Our target is a polymerase beta nucleotidyltransferase domain-containing protein from an unclassified member of the Spirochaetota, and we may be looking at just one domain of it.

Here is its sequence: MRNKQFIKDIKHELEEEFGDLIYRVTLFGSRVARSAHNDSDYDVLIVLRKIIGWRAKDKIFDAIALLNIKYDCIIDAHIVAEPELLMLKGKQPYIQAALKTGVTA

We start from this helical minibinder of 93 residues: DAELDEIFRLAEERLPDYESLDDPEQVYQLYQEIAERYGPEKAQIVDAIYGEGEEEFYRALRRARTDEEKDEIVRRAGEQLRERFREVRRERQ

Here is the predicted structure of the unmutated complex.
């Protein structure tokens, strides 16, 4: 499965449930790096347009669990809101690397 | 020292209870106010306290099988957050 199309499909699925809240969806990690990795998890960064509470985040994780079933894969989802990119959470090296070199839809 | 005491007082007044954890916009607004008034290094102290344990919290929520388990996880996280603020406050006095 091609990485760009996979990420586009994931973003579309999330947008159908959560609408404009979903800003960007980025594949990163071993699936994008040069390492061999056909059975690896999909490391996916989900950037939201606004900060949301834990109940709303829990619903996004529920949706990801259903997508794992639908696509027969393991999505390791990481959720950050666009405003949080200025805070310690967003400055973590793995998030910065994902934003710089990941495959974004 | 007086700046840190004021910062912790503001955080305690605005975000002391369980319901604050479900309204993160207030945390973001507090962060912005502290950064503007006292500089980004002071805002990072509050940011770090709120961020501590977040990954473990969501990991626990995803493993929970009942709403009762989720409620208990959230209650404990709120209690831990309040205890963390008090502990940091004492350490910096």
């Amino acid at each position: 499965m091609r990485n760009k199309q996979f990420i586009k499909d994931i973003k579309h699925e999330l947008e159908e449930e959560f609408g404009d809240l979903i800003y960007r969806v980025t594949l990163f990690g071993s699936r994008v790096a040069r390492s061999a990795h056909n059975d690896s998890d999909y490391d996916v960064l989900i950037v939201l347009r606004k900060i949301i509470g834990w109940r709303a985040k829990d619903k996004i994780f529920d949706a990801i669990a259903l997508l794992n079933i639908k696509y027969d894969c393991i999505i390791d989802a990481h959720i950050v809101a666009e405003p949080e990119l200025l805070m310690l959470k967003g400055k973590q090296p793995y998030i910065q690397a994902a934003l710089k070199t990941g495959v974004t839809a | 020292d007086a700046e840190l005491d004021e910062i912790f007082r503001l955080a305690e007044e605005r975000l002391p209870d369980y319901e604050s954890l479900d309204d993160p916009e207030q945390v973001y607004q507090l962060y912005q106010e502290i950064a503007e008034r006292y500089g980004p290094e002071k805002a990072q102290i509050v940011d770090a306290i709120y961020g501590e344990g977040e990954e473990e919290f969501y990991r626990a929520l995803r493993r929970a099988r009942t709403d009762e388990e989720k409620d208990e996880i959230v209650r404990r996280a709120g209690e831990q957050l309040r205890e963390r603020f008090r502990e940091v406050r004492r350490e910096r006095q």

The site is mostly helical. One stretch of the target presents the aromatic Trp54 and Phe61 among the charged Arg55, Lys57, Asp58 and Asp62, and another offers Met87, Leu88, Lys89 and Lys91. Every structure and outcome here is computed, and nothing has been measured. We compare each design with the best so far, which I'll call the working design.

We begin with arginine in place of the binder's Tyr31 and tyrosine in place of its Phe57. The old rings rest on the target's Met87 and Trp54, respectively. The pair is worth a look, because it is predicted to impair binding severely. No reliable pose emerges, so we keep the starting design. Both substitutions add polarity at greasy contacts, which may be the trouble.

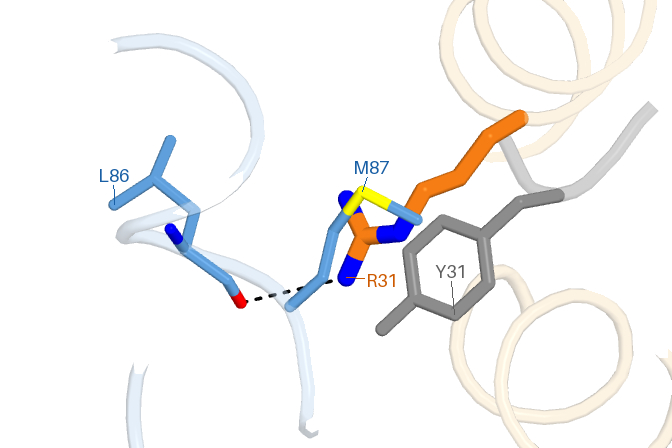
Arginine in place of Tyr31 near the target's Leu86 and Met87, with the old side chain gray, the new one orange and target residues blue. Throughout, dashed lines are the polar contacts of just the one model drawn; only those that persist from model to model count as bonds in the text.

Next come tryptophan in place of the binder's Asp22 and asparagine in place of its Asp47. Asp22 forms a salt bridge with the target's Arg55, while Asp47 hydrogen-bonds to the backbone of the target's Leu88. Due to these substitutions, the predicted interaction is undermined, and we drop them. The pose is uncertain, but losing two acids beside basic target residues is a plausible cause.

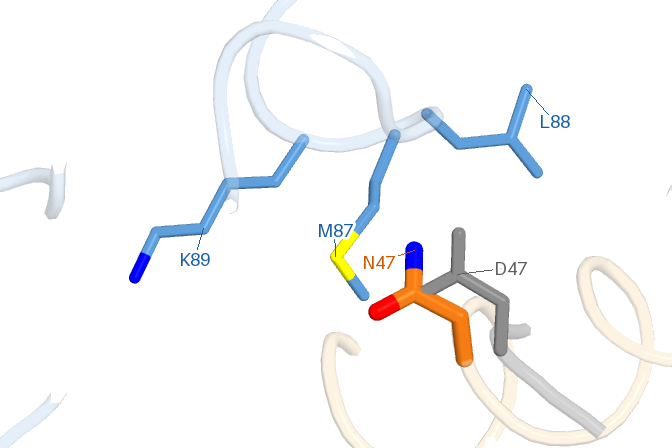
Asparagine in place of Asp47, beside the target's Met87, Leu88 and Lys89.

Now consider glutamate in place of the binder's Asp71, which has no steady contact, and alanine in place of its Val74, which touches the target's Trp54. Taken together, they appear to favor binding in the model, and this becomes the working design. Glu71 lies against the target's Trp54 and pairs with its Arg55, while Ala74 still touches the ring. Glutamate's extra carbon probably supplies reach, and alanine may leave the ring more room.

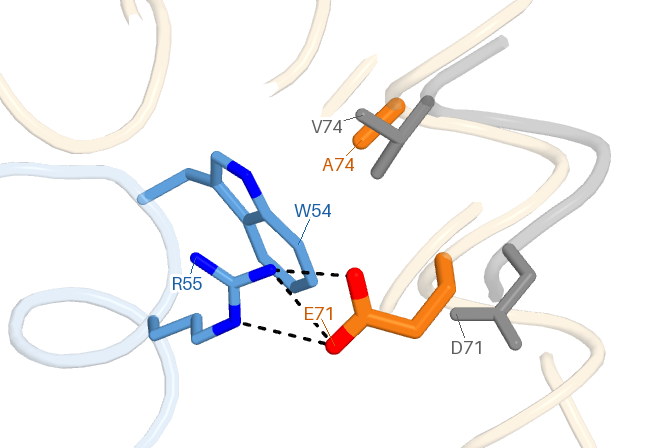
Glutamate in place of Asp71 and alanine in place of Val74, with the target's Trp54 and Arg55.

Then we try tryptophan in place of the binder's Leu21 and arginine in place of its Lys70. Leu21 only grazes the target's Gly53 and Trp54, whereas Lys70 meets that tryptophan and forms a salt bridge with the target's Asp58. The model suggests that the pair leaves affinity far lower than before, so we discard it. There is no trustworthy pose, but since the charge is conserved, added bulk is a reasonable suspect.

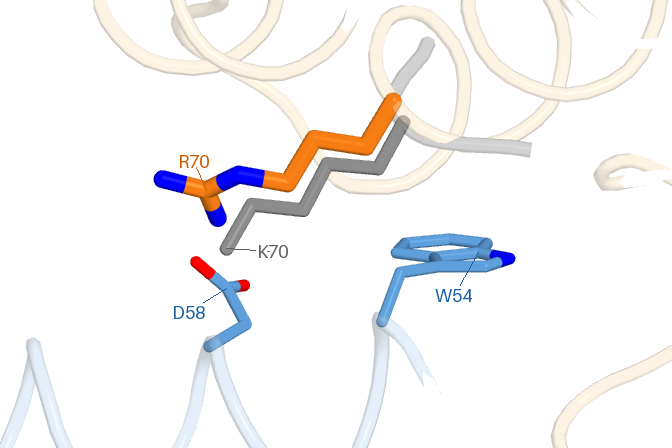
Arginine in place of Lys70, near the target's Trp54 and Asp58.

Our next design has glutamine in place of the binder's Glu54, which pairs with the target's Lys57 and Lys89, and phenylalanine in place of its Ala74, against the target's Trp54. This greatly weakens predicted binding and is set aside. The model cannot settle on a pose. Neutral glutamine cannot form salt bridges, and phenylalanine may crowd the tryptophan, so either could be responsible.

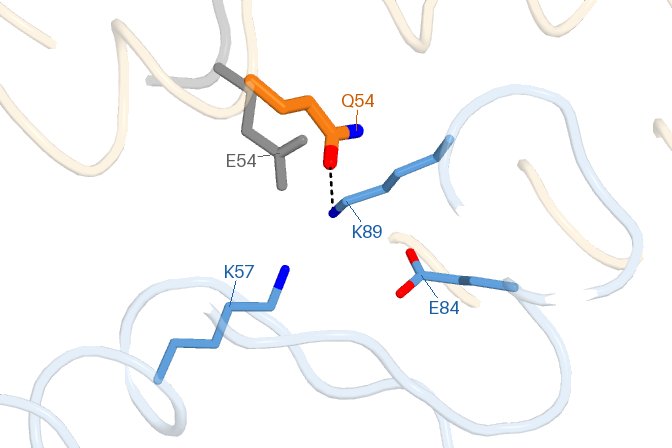
Glutamine in place of Glu54, among the target's Lys57, Glu84 and Lys89.

Here is a single substitution, aspartate in place of the binder's Glu25, which has no steady contact with the target. It is worth a look, because it doesn't appreciably move predicted binding. Aspartate finds no lasting partner either, so shortening an unengaged acid seems to matter little. We keep glutamate.

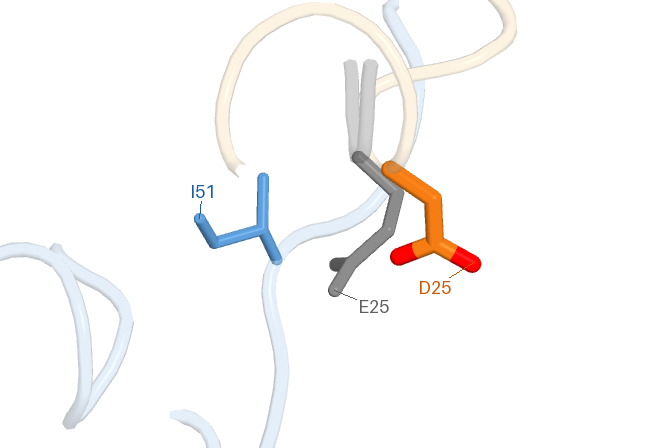
Aspartate in place of Glu25, with the target's Ile51.

We turn to tyrosine in place of the binder's Gln44, which leans on the target's Leu88, and tryptophan in place of its Lys70, the partner of the target's Asp58. Due to this pair, the modelled interaction is badly undermined, and we leave it behind. No dependable pose is found. Tryptophan gives up a charge pair, and either ring may be hard to accommodate.

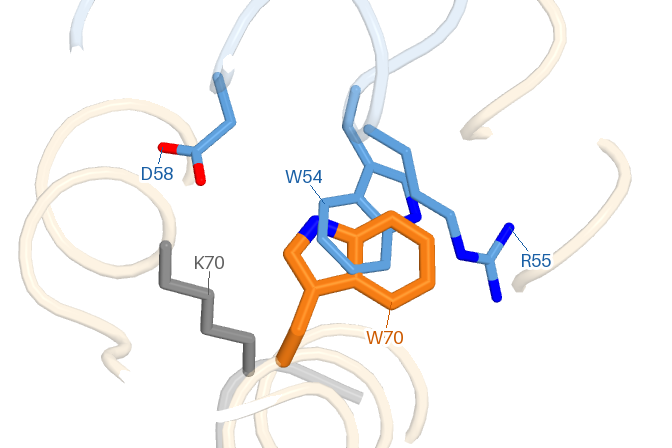
Tryptophan in place of Lys70, laid onto the earlier design's pose, near the target's Trp54, Arg55 and Asp58.

Now take tyrosine in place of the binder's Phe57 and aspartate in place of its Glu71. Both old residues touch the target's Trp54, and Glu71 also pairs with its Arg55. Together, they appear to disfavor binding strongly in the prediction, so neither stays. Without a credible pose we can only guess at a poorly accommodated hydroxyl or lost reach. Both designs with Tyr57 fare badly, though neither tests it alone.

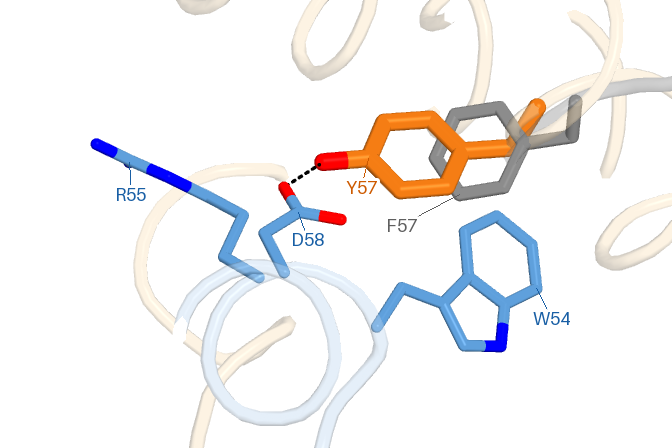
Tyrosine in place of Phe57, beside the target's Trp54, Arg55 and Asp58.

Next is isoleucine in place of the binder's Leu61, which sits against the target's Trp54. The model suggests that this leaves affinity higher than before, and we adopt it. Ile61 touches both Trp54 and Asp58 of the target, and the binder's Arg62 gains a hydrogen bond to the backbone of that aspartate. The two isomers are the same size, so branching nearer the backbone probably gives the better fit.

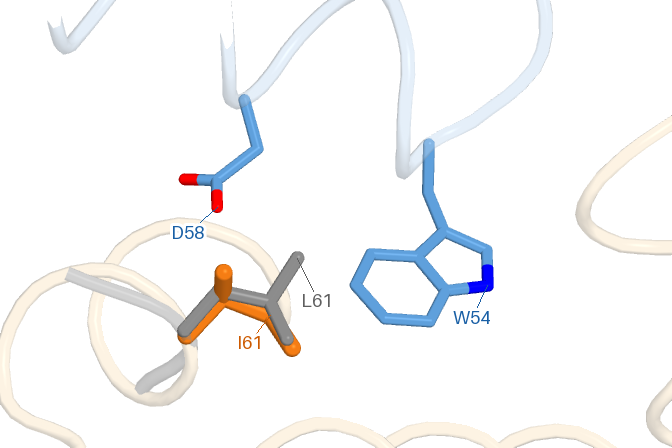
Isoleucine in place of Leu61, with the target's Trp54 and Asp58.

From there we try methionine in place of that Ile61, and serine in place of the binder's Asp22. At this stage Asp22 hydrogen-bonds to the backbone of the target's Trp54 and Arg55, besides making its salt bridge. The pair sharply weakens predicted binding and is rejected. The pose is unresolved, but serine lacks the charge, and flexible methionine may not reproduce isoleucine's fit.

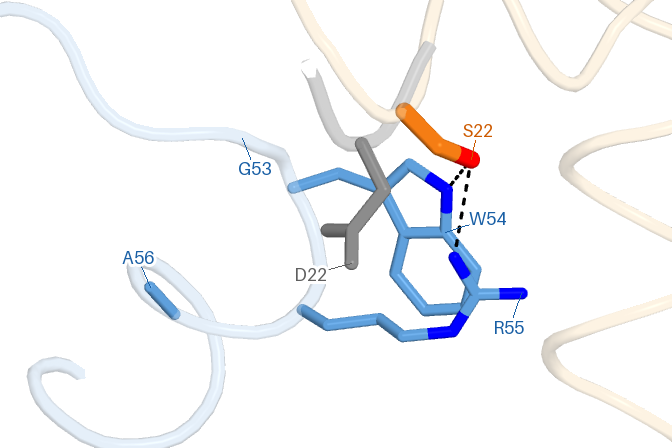
Serine in place of Asp22, by the target's Gly53, Trp54, Arg55 and Ala56.

Consider phenylalanine in place of the binder's Tyr28, which touches the target's Ile51 and Met87, and leucine in place of its Phe57, on the target's Trp54. The pair is worth a look, because it impairs predicted binding, and we pass it over. Both new residues keep those contacts, and Phe28 adds the target's Pro83. However, the binder's Ile61 and Arg62 lose their packing and backbone bond with the target's Asp58, and its Glu54 nears the target's like-charged Glu84. Those small shifts may explain the cost.

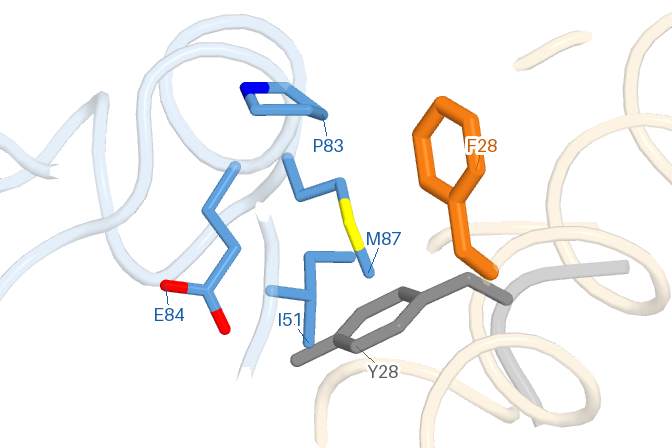
Phenylalanine in place of Tyr28, with the target's Ile51, Pro83, Glu84 and Met87.

The following design has glutamate in place of the binder's Tyr58 and leucine in place of its Ile61. Tyr58 covers the target's Trp54, Lys57 and Phe61, and Ile61 meets its Trp54 and Asp58. Due to these substitutions, the computed interaction is undermined, so we keep neither. Glu58 forms salt bridges with the target's Lys57 and Lys89, but the aromatic packing is gone, and Leu61 misses the target's Asp58. The new charge pairs apparently cannot repay both losses.

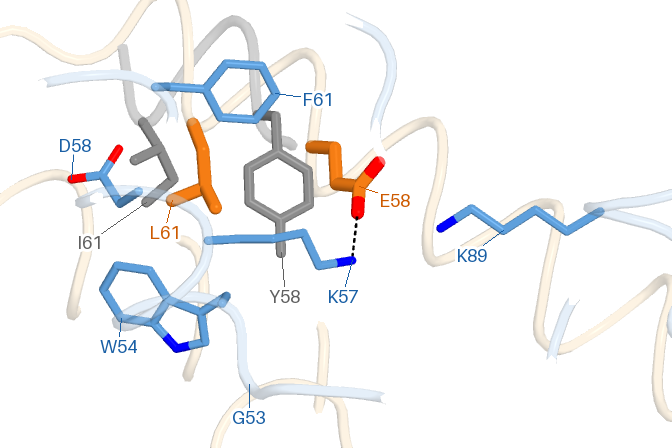
Glutamate in place of Tyr58 and leucine in place of Ile61, near the target's Trp54, Lys57, Asp58, Phe61 and Lys89.

In the binder's loop, we put methionine in place of Glu19, which brushes the target's Arg55, and valine in place of Leu21, which brushes its Gly53 and Trp54. Taken together, they appear to be binding-neutral in the model, and the working design stands. The backbone of Met19 hydrogen-bonds to the target's Trp54, but Val21 has no steady contact and the binder's Asp22 loses its bonds to the target backbone. Gains and losses may simply cancel.

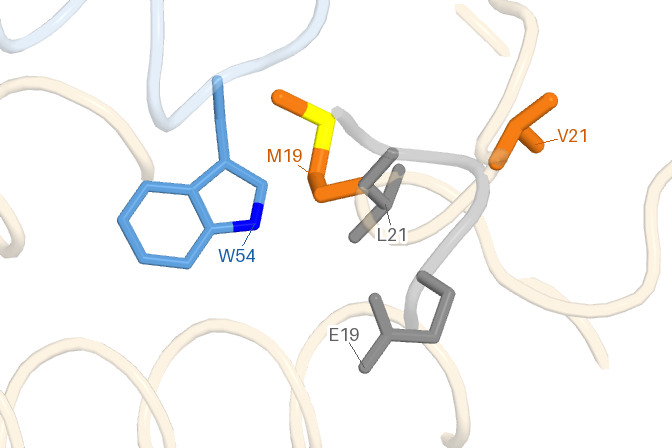
Valine in place of Leu21 and methionine in place of Glu19 near the target's Trp54, with the old binder laid onto the new pose.

Now we have arginine in place of the binder's Gln32, which lacks a steady contact, and glutamate in place of its Gln44, on the target's Leu88. The model suggests that the pair leaves affinity higher than before, and we carry both forward. Glu44 keeps its contact and adds a salt bridge to the target's Lys91, while Arg32 just reaches its Met87. The loop region also rearranges: the binder's Asp23 pairs with the target's Arg55, and its Glu25 takes over from Asp22 in bonding to the backbone of the target's Trp54. The added bridges probably help, though we cannot divide the credit.

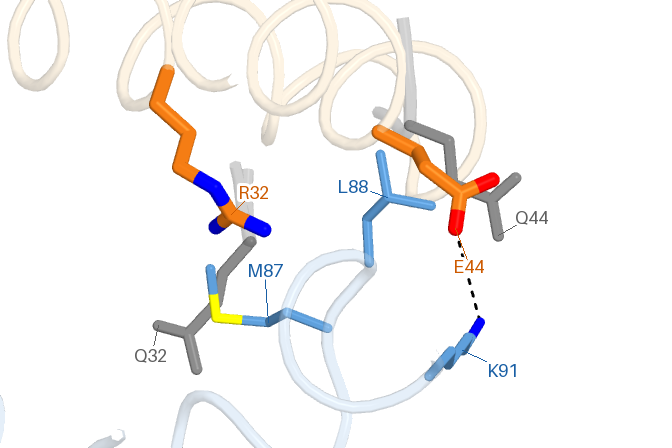
Glutamate in place of Gln44 and arginine in place of Gln32, with the target's Met87, Leu88 and Lys91.

Then come leucine in place of the binder's Ile61 and aspartate in place of its Glu71. Both old residues contact the target's Trp54, with Ile61 also on its Asp58 and Glu71 paired with its Arg55. This weakens predicted binding, so both are undone. Asp71 retains the salt bridge but misses the tryptophan, Leu61 misses the aspartate, and the binder's Asp23 loses its bridge. Glutamate's length may therefore matter for packing as well as for placing a charge.

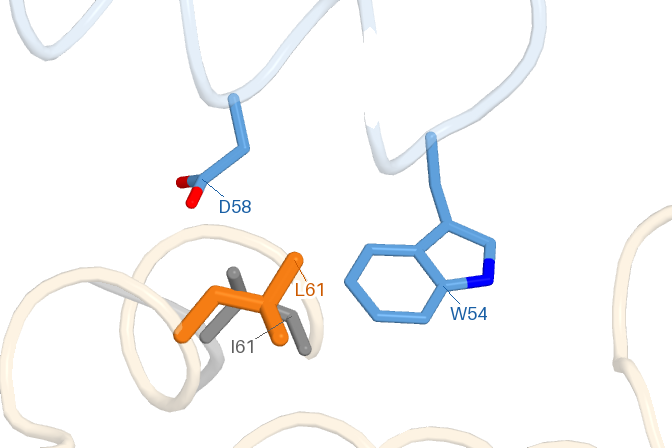
Leucine in place of Ile61, beside the target's Trp54 and Asp58.

We move to arginine in place of the binder's Glu44, the partner of the target's Lys91, and alanine in place of its Arg62. That arginine now pairs with the target's Asp58 and Asp62 and lies on its Phe61. The design is worth a look, because it drastically impairs predicted binding, and we abandon it. Arg44 still touches the target's Leu88, but Ala62 has no steady contact, and the pose shifts. Losing complementary charges at two separate places probably unseats the binder.

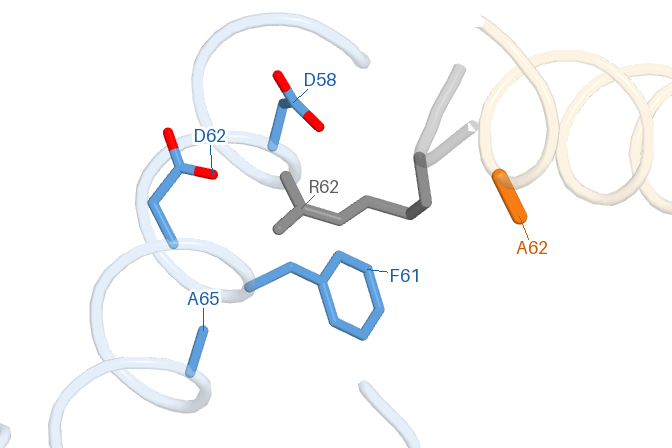
Alanine in place of Arg62, opposite the target's Asp58, Phe61, Asp62 and Ala65.

Take aspartate in place of the binder's Glu25 and tryptophan in place of its Tyr58. Glu25 now touches the target's Gly53 and bonds to the backbone of its Trp54, while Tyr58 meets its Trp54 and Lys57. Due to this pair, the predicted interaction is reinforced, and we keep both. Asp25 preserves glutamate's contacts. Trp58 spans the target's Trp54, Lys57, Asp58 and Phe61, although the binder's Ile61 lets go of that aspartate. The broader ring is a plausible reason, but the earlier test of Asp25 came before this position engaged, so we cannot discount it.

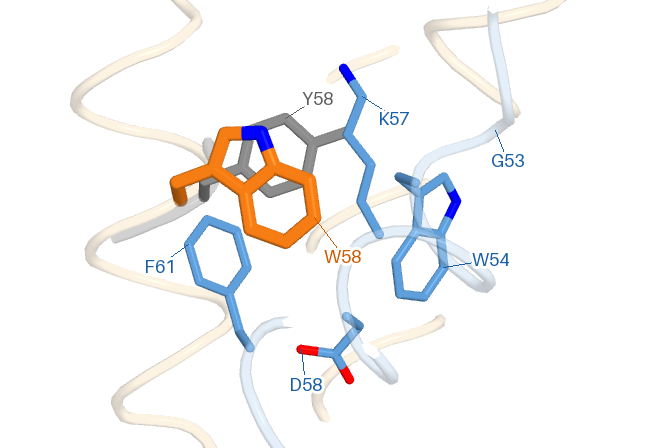
Tryptophan in place of Tyr58, with the target's Gly53, Trp54, Lys57, Asp58 and Phe61.

That is our best design overall, with a confidently modelled interface and far better predicted binding than the start. It carries Asp25, Arg32, Glu44, Trp58, Ile61, Glu71 and Ala74 as its substitutions.

Here is its sequence: DAELDEIFRLAEERLPDYESLDDPDQVYQLYREIAERYGPEKAEIVDAIYGEGEEEFWRAIRRARTDEEKEEIARRAGEQLRERFREVRRERQ

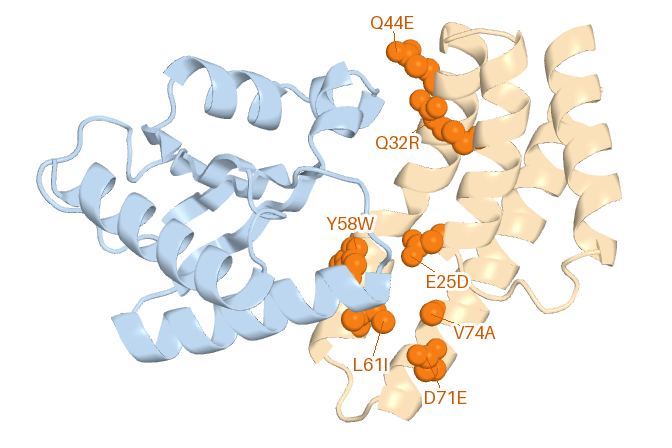
The whole final complex, with the target pale blue, the binder pale orange and side chains that differ from the start as orange spheres.

So what does this target want? The predictions favor a close-fitting pocket around its Trp54, built from the binder's phenylalanine at 57, a broad aromatic at 58, isoleucine at 61 and a small residue at 74. The clearest evidence is for isoleucine over leucine, since that substitution is tested alone.

Around that pocket, they favor matched charges. The binder's acids at 23 and 71 meet the target's Arg55, with the longer glutamate at 71 also touching the tryptophan, and an acid at 25 bonds to the target backbone. Its Lys70 and Arg62 answer the target's Asp58, and Arg62 also reaches the target's Asp62. On the other stretch, the binder's Glu44 and Glu54 pair with the target's Lys91 and Lys89, while its Arg32 and Asp47 rest on the target's Met87 and Leu88.

With the caution that these changes all come in pairs, the predictions argue against removing or reversing the binder's paired charges, replacing its Phe57, trading its aromatic at 58 for an acid, or adding bulk at 21, 70 or 74.